User: The target is the bacterial phenylacetate-CoA oxygenase subunit PaaJ.

Target sequence: MATVEEIKVWLEDVIDPEIPVLTVMDMGVVRDVRITSDSIEVDITPTYTGCPAMDEISENIVKRLNSEGFSKVHVKEVLTPPWTTDWLTEKGKKKLEDYGIAPPTDESADKRALFNKQPVVRCPQCKSENTIRVSQFGSTACKALYQCNDCKEPFDYFKCL

Starting binder: QSRRIRRRYKRLFRENKRDSRRFYKYYYGSSDYFDSVFGSFDDDNFYEGLRYLLKFNEREKRRFLRRLQ

Here is the predicted structure of the unmutated complex.
């Protein structure tokens, strides 16, 4: 018999295919885990509209829990509330920075919308705030490409949504 | 350090190419055109590959985001 806490530990093994340095738990895309009888239900939320990774994430969650002996696993995509960078764990932010991706700032998206301003993005290599945005759109909708003016390091910024 | 920066750009190209291909295939149903354009970029010309890919992505993502709004 598994607990919700045990299931969440096992989900720490499930990688986000768009950012493989992070797990689905690091990303905060797992919103709820419920156990009914011998059935496990997992709610996941995409990080942006039309994210192509969600089917793969769902499939990998099922496979991971099947390996622990649970055959009745149902994964449901939930769209409300929409995913927010506030759900990214502190562990996840550390992993991003160590990998060379600038994590989203602690400043909420509501504040940026109110002031219509771009974030100050710190270089993950040298910590300089003297950085420029090279492209508003990176490989996914949730990333932008930056370069540090001090150390010349190019890097992705995980945008606050 | 020039060697470290070069290695970082190569990594960025590979990762961006992989993710852009997945996005393109998802929204257009096939990666054939993407592969025909970007299949010639490799470890020997990744700077050019990355510059071209960034412009390509900027155009495609603006088009996609306008449809969603």

All structures and binding effects here are predictions from modelled interfaces, not measurements.

What happens in the first trial, with the binder mutations Glu15 to Met and Leu54 to Tyr?

Reply: Glu15, in helix 1, hydrogen-bonds to target Tyr99 near target Asp156, while Leu54, in helix 3, touches target Leu145. The pair is predicted to impair binding. The variant has no reliable placement, and neither mutation can be blamed alone.

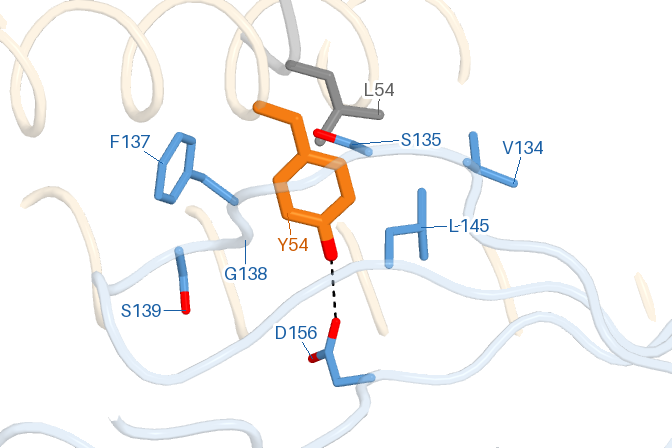
Leu54 to Tyr, with the old side chain gray, the new one orange, and target residues including Phe137 and Leu145 blue. Here and below, any dashes link polar atoms that lie close in one sampled model; some don't hold up in repeat predictions, and the text doesn't count them.

User: What about Lys61 to Phe on the starting binder?

Reply: Lys61, in helix 3, lies against target Phe137 and Thr140 and hydrogen-bonds to the backbone of target Gly138 and Ser139. The mutation is predicted to improve binding, giving the best design so far. Phe61 gives up those bonds but touches target Phe137, Ser139 and Thr140, and binder Asn57 now bonds to target Gly138. A ring probably suits this partly aromatic patch better than a charge.

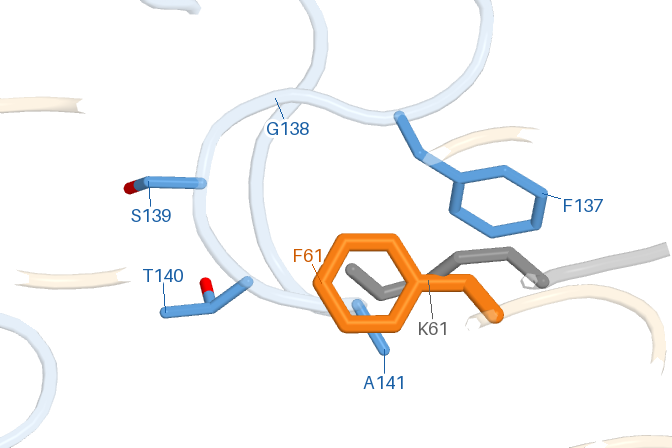
Lys61 to Phe, beside target Phe137, Ser139 and Thr140.

User: Keeping Phe61, what do Tyr9 to Ile and Glu15 to Asp do together?

Reply: In helix 1, Tyr9 hydrogen-bonds to target Gln147 and rests on target Pro154, while Glu15 bonds to target Tyr99. Binding is predicted to be greatly impaired, and no dependable bound arrangement emerges. Isoleucine lacks the hydroxyl and aspartate has less reach, so either could contribute.

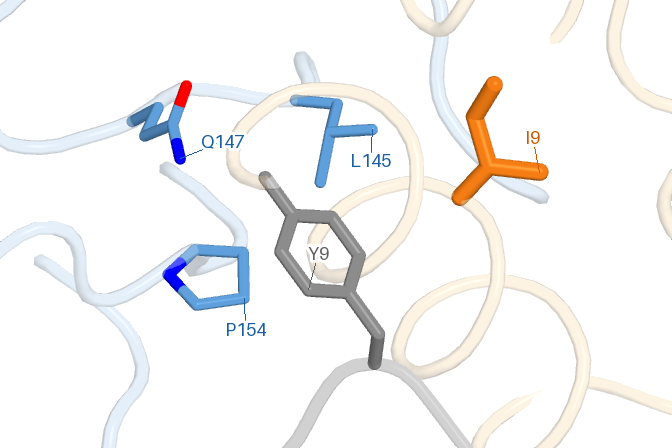
Tyr9 to Ile, overlaid on the earlier pose near target Leu145, Gln147 and Pro154.

User: And Glu15 to Asp alone?

Reply: Glu15 both leans on and hydrogen-bonds to target Tyr99. Shortening it is predicted to impair binding severely, even with binder Tyr9 intact. The new contacts are uncertain, but since the charge is unchanged, reach probably matters.

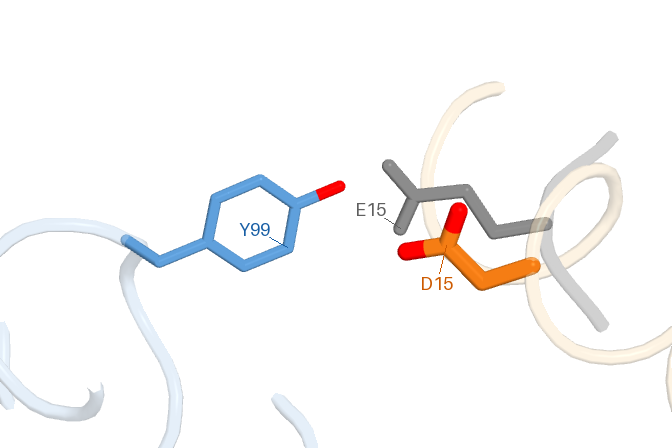
Glu15 to Asp, overlaid on the earlier pose beside target Tyr99.

User: How does Tyr26 to Lys fare?

Reply: Tyr26, in helix 1, sits against target Pro52. Lysine is predicted to improve binding and joins Phe61 in the best design so far. It keeps that contact and adds a salt bridge to target Asp55, while binder Ile5 and Arg11 regain packing. The benefit may come from shedding the bulky ring rather than from the new charge.

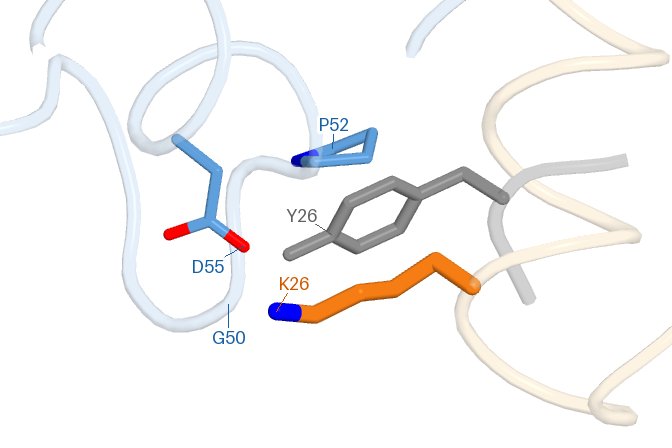
Tyr26 to Lys, near target Pro52 and Asp55.

User: On that design, what about Arg18 to Ala?

Reply: Arg18, in helix 1, only grazes target Pro17, Glu18 and Pro20. Even so, alanine is predicted to impair binding. It makes no lasting target contact. Lost attraction to target Glu18 is possible, but the contacts explain little.

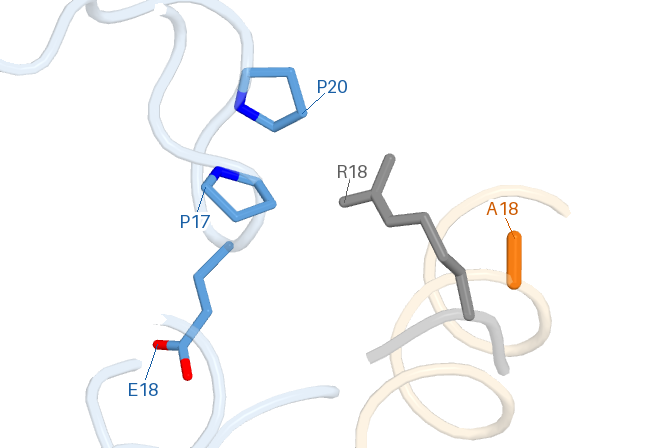
Arg18 to Ala, near target Pro17, Glu18 and Pro20.

User: What does Arg11 to Pro do?

Reply: Arg11, in helix 1, lies along target Tyr99 and hydrogen-bonds to its backbone. Proline is predicted to impair binding greatly, leaving the binder's position uncertain. It cannot donate that bond and probably distorts the helix too.

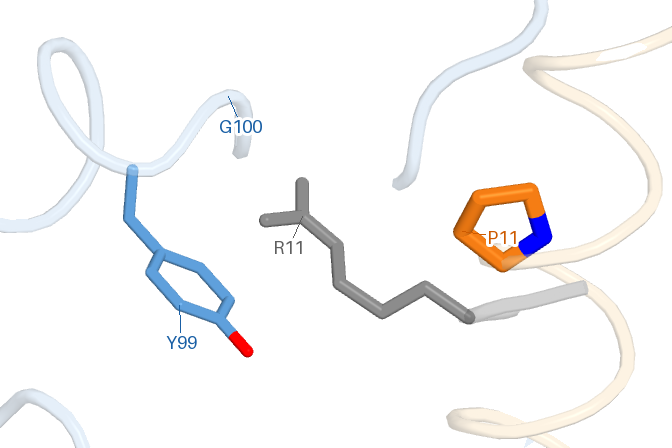
Arg11 to Pro, beside target Tyr99 and Gly100.

User: And Phe23 to Leu?

Reply: Phe23, in helix 1, rests on target Pro52. This mutation is predicted to impair binding. Leucine touches target Glu18 and Thr140 instead, and binder Asp19 loses its hydrogen bond to target Ser139. The flat ring likely fits the proline better.

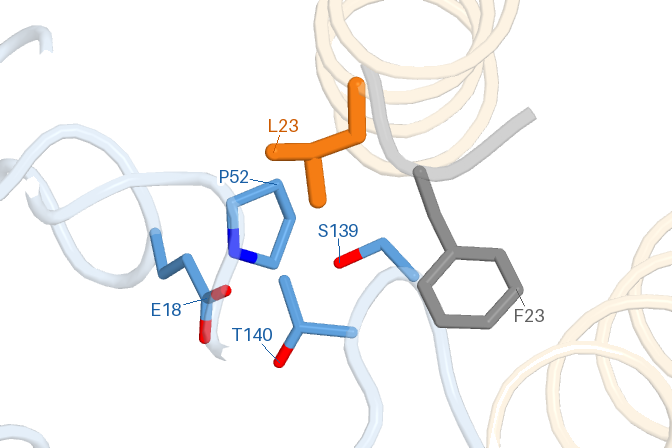
Phe23 to Leu, among target Glu18, Pro52 and Thr140.

User: What happens with Asn16 to Gln?

Reply: Asn16, in helix 1, touches target Ser139 and hydrogen-bonds to its backbone. The extra methylene is predicted to impair binding sharply. Glutamine contacts target Gly138 and Ser139 without that bond, and binder Arg11 and Asn57 lose their bonds to the target backbone. The longer side chain may nudge the interface out of register.

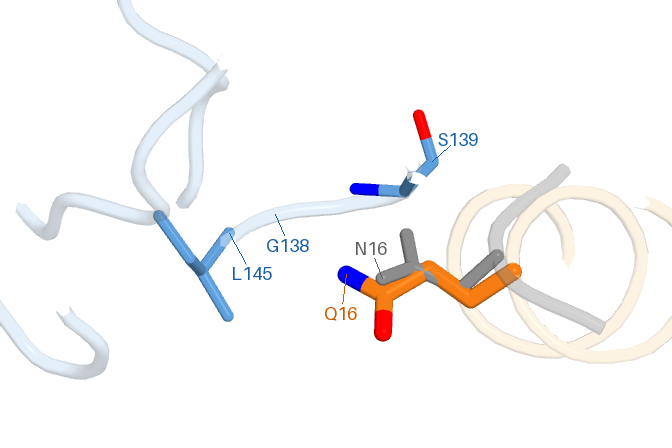
Asn16 to Gln, near target Gly138, Ser139 and Leu145.

User: How about Leu68 to Met?

Reply: Leu68, in helix 3, brushes target Thr49. Predicted binding is essentially unchanged, so leucine stays. Methionine meets that threonine more fully, but extra packing here apparently adds little.

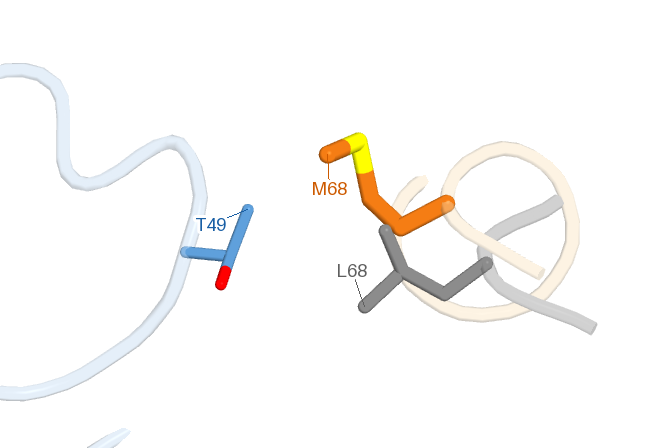
Leu68 to Met, beside target Thr49.

User: What about Arg18 to Lys?

Reply: Arg18 has only glancing contact with target Pro17, Glu18 and Pro20. Lysine is predicted to impair binding. It finds no stable partner, and binder Arg11 loses its packing against target Tyr99. Positive charge alone seems insufficient, though the preference for arginine remains unexplained.

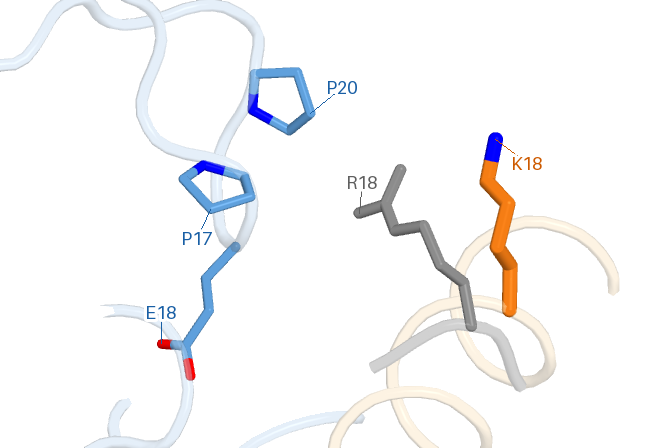
Arg18 to Lys, near target Pro17, Glu18 and Pro20.

User: What comes of Asp19 to Asn with Phe41 to Tyr?

Reply: Asp19, in helix 1, touches target Ser139 and Thr140, hydrogen-bonds to that serine and forms a salt bridge with target Lys143. Phe41, in a loop, has no consistent target contact. Together the mutations are predicted to improve binding greatly, and both enter the best design so far.

Asn19 loses the salt bridge, keeps the serine bond and adds one to the backbone of target Glu18, while binder Asn16 loses its bond to the target backbone. Tyr41 also lacks a steady partner. Unlike aspartate, asparagine can donate hydrogen bonds and brings no negative charge toward the glutamate. That could explain the gain, but this trial does not separate the two mutations.

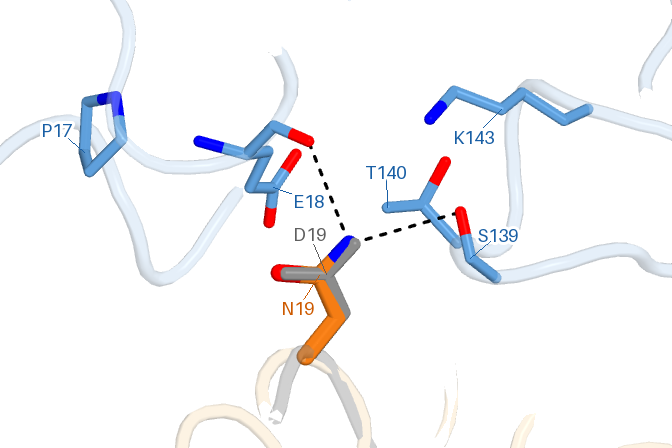
Asp19 to Asn, among target Glu18, Ser139, Thr140 and Lys143.

User: From there, what does Asn57 to Arg do?

Reply: Asn57, in helix 3, now only skims target Phe137 and Gly138. Arginine is predicted to impair binding. It hydrogen-bonds to the backbone of target Gly138 and Ser139, but binder Phe64 loses contact with target Tyr48, and binder Leu65 with target Phe137 and Leu161. The lost hydrophobic packing probably outweighs the new bonds.

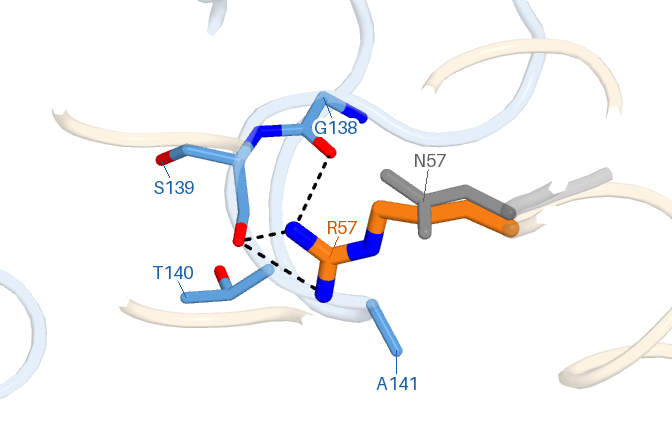
Asn57 to Arg, beside target Gly138 and Ser139.

User: And Arg11 to Phe?

Reply: Arg11 still contacts target Tyr99 and bonds to its backbone. The swap is predicted to impair binding. Phenylalanine keeps the contact without the bond, and binder Glu15 loses its packing against the same tyrosine. As with proline, the missing hydrogen-bond donor may matter.

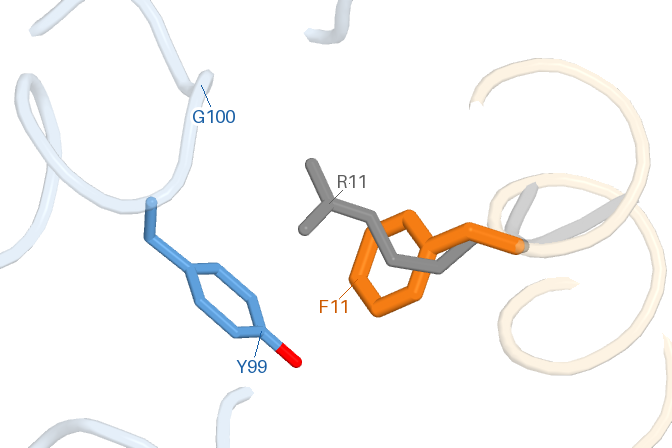
Arg11 to Phe, beside target Tyr99 and Gly100.

User: How does Glu15 to Tyr fare?

Reply: Glu15 hydrogen-bonds to target Tyr99, close to the like charge of target Asp156. Despite removing that repulsion, tyrosine is predicted to impair binding severely. It leaves target Tyr99, bonding to the backbone of target Glu18 and touching target Ile101 and Ser139. Glutamate's combination of length and carboxylate seems hard to replace.

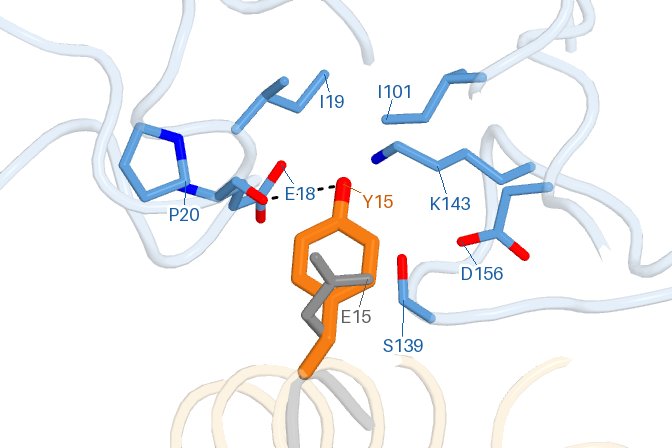
Glu15 to Tyr, among target Glu18, Ile101, Ser139 and Asp156.

User: What about Lys26 to Val?

Reply: Lys26 touches target Pro52 and pairs with target Asp55. Binding is predicted to stay about the same, so lysine remains. Valine keeps the proline contact without the salt bridge, suggesting that the earlier gain owes more to removing tyrosine than to adding charge.

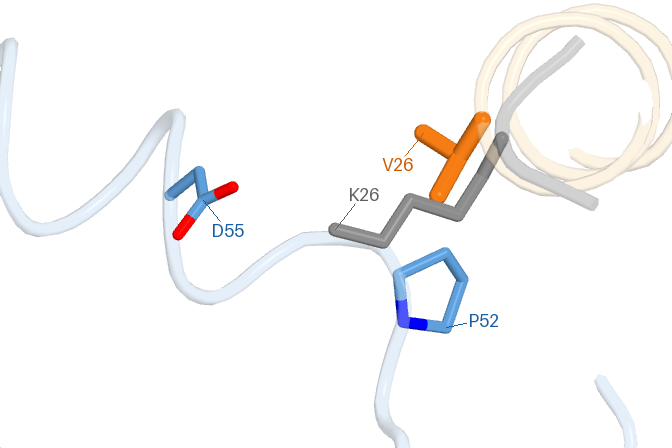
Lys26 to Val, near target Pro52 and Asp55.

User: And Phe64 to Leu?

Reply: Phe64, in helix 3, lies against target Tyr48 and Gly50. The prediction shows little change in binding, and phenylalanine is kept. Leucine has no persistent target contact, so the ring's packing appears dispensable.

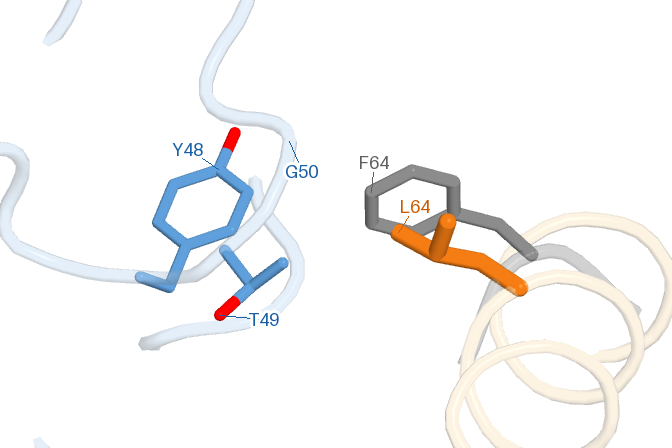
Phe64 to Leu, near target Tyr48, Thr49 and Gly50.

User: What happens with Arg8 to Asn?

Reply: Arg8, in helix 1, lies across target Glu153 and Pro154, forming a salt bridge with the glutamate. Asparagine is predicted to impair binding. It keeps the proline contact but trades the salt bridge for a hydrogen bond, and binder Ile5 slips off that proline. A long, positive side chain probably suits this acidic spot better.

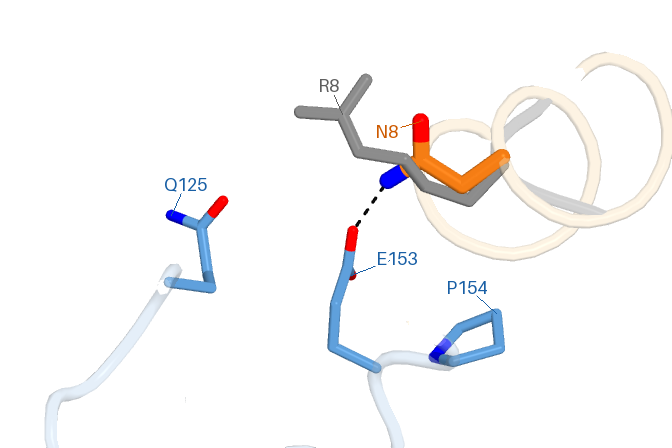
Arg8 to Asn, near target Gln125, Glu153 and Pro154.

User: Which design is best overall, and what does this target want from a binder?

Reply: The best carries Asp19 to Asn, Tyr26 to Lys, Phe41 to Tyr and Lys61 to Phe, and is predicted to bind far better than the starting binder.

Final sequence: QSRRIRRRYKRLFRENKRNSRRFYKKYYGSSDYFDSVFGSYDDDNFYEGLRYLLKFNEREFRRFLRRLQ

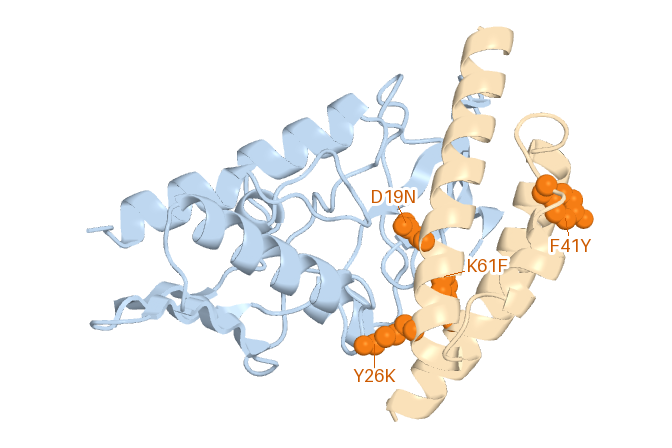
The final complex, with the target pale blue, the binder pale orange and side chains that differ from the start as orange spheres.

Along binder helix 1, the predictions favor polar side chains of specific reach: Arg8 for target Glu153, Arg11 and Glu15 for target Tyr99, and the short Asn16 for target Ser139. They also favor Asn19 between target Glu18 and Ser139, though it is tested only alongside binder Tyr41. Near target Pro52, they prefer an aromatic ring at binder position 23, but lysine or valine over tyrosine at 26. Binder Arg18 is worth keeping despite its sparse contacts.

On helix 3, they favor hydrophobic packing against target Phe137, from binder Phe61 and probably Leu65, while positions 64 and 68 tolerate the hydrophobic swaps tried. They argue against proline at 11, resizing the side chains at 15 and 16, and gaining hydrogen bonds at the expense of existing packing.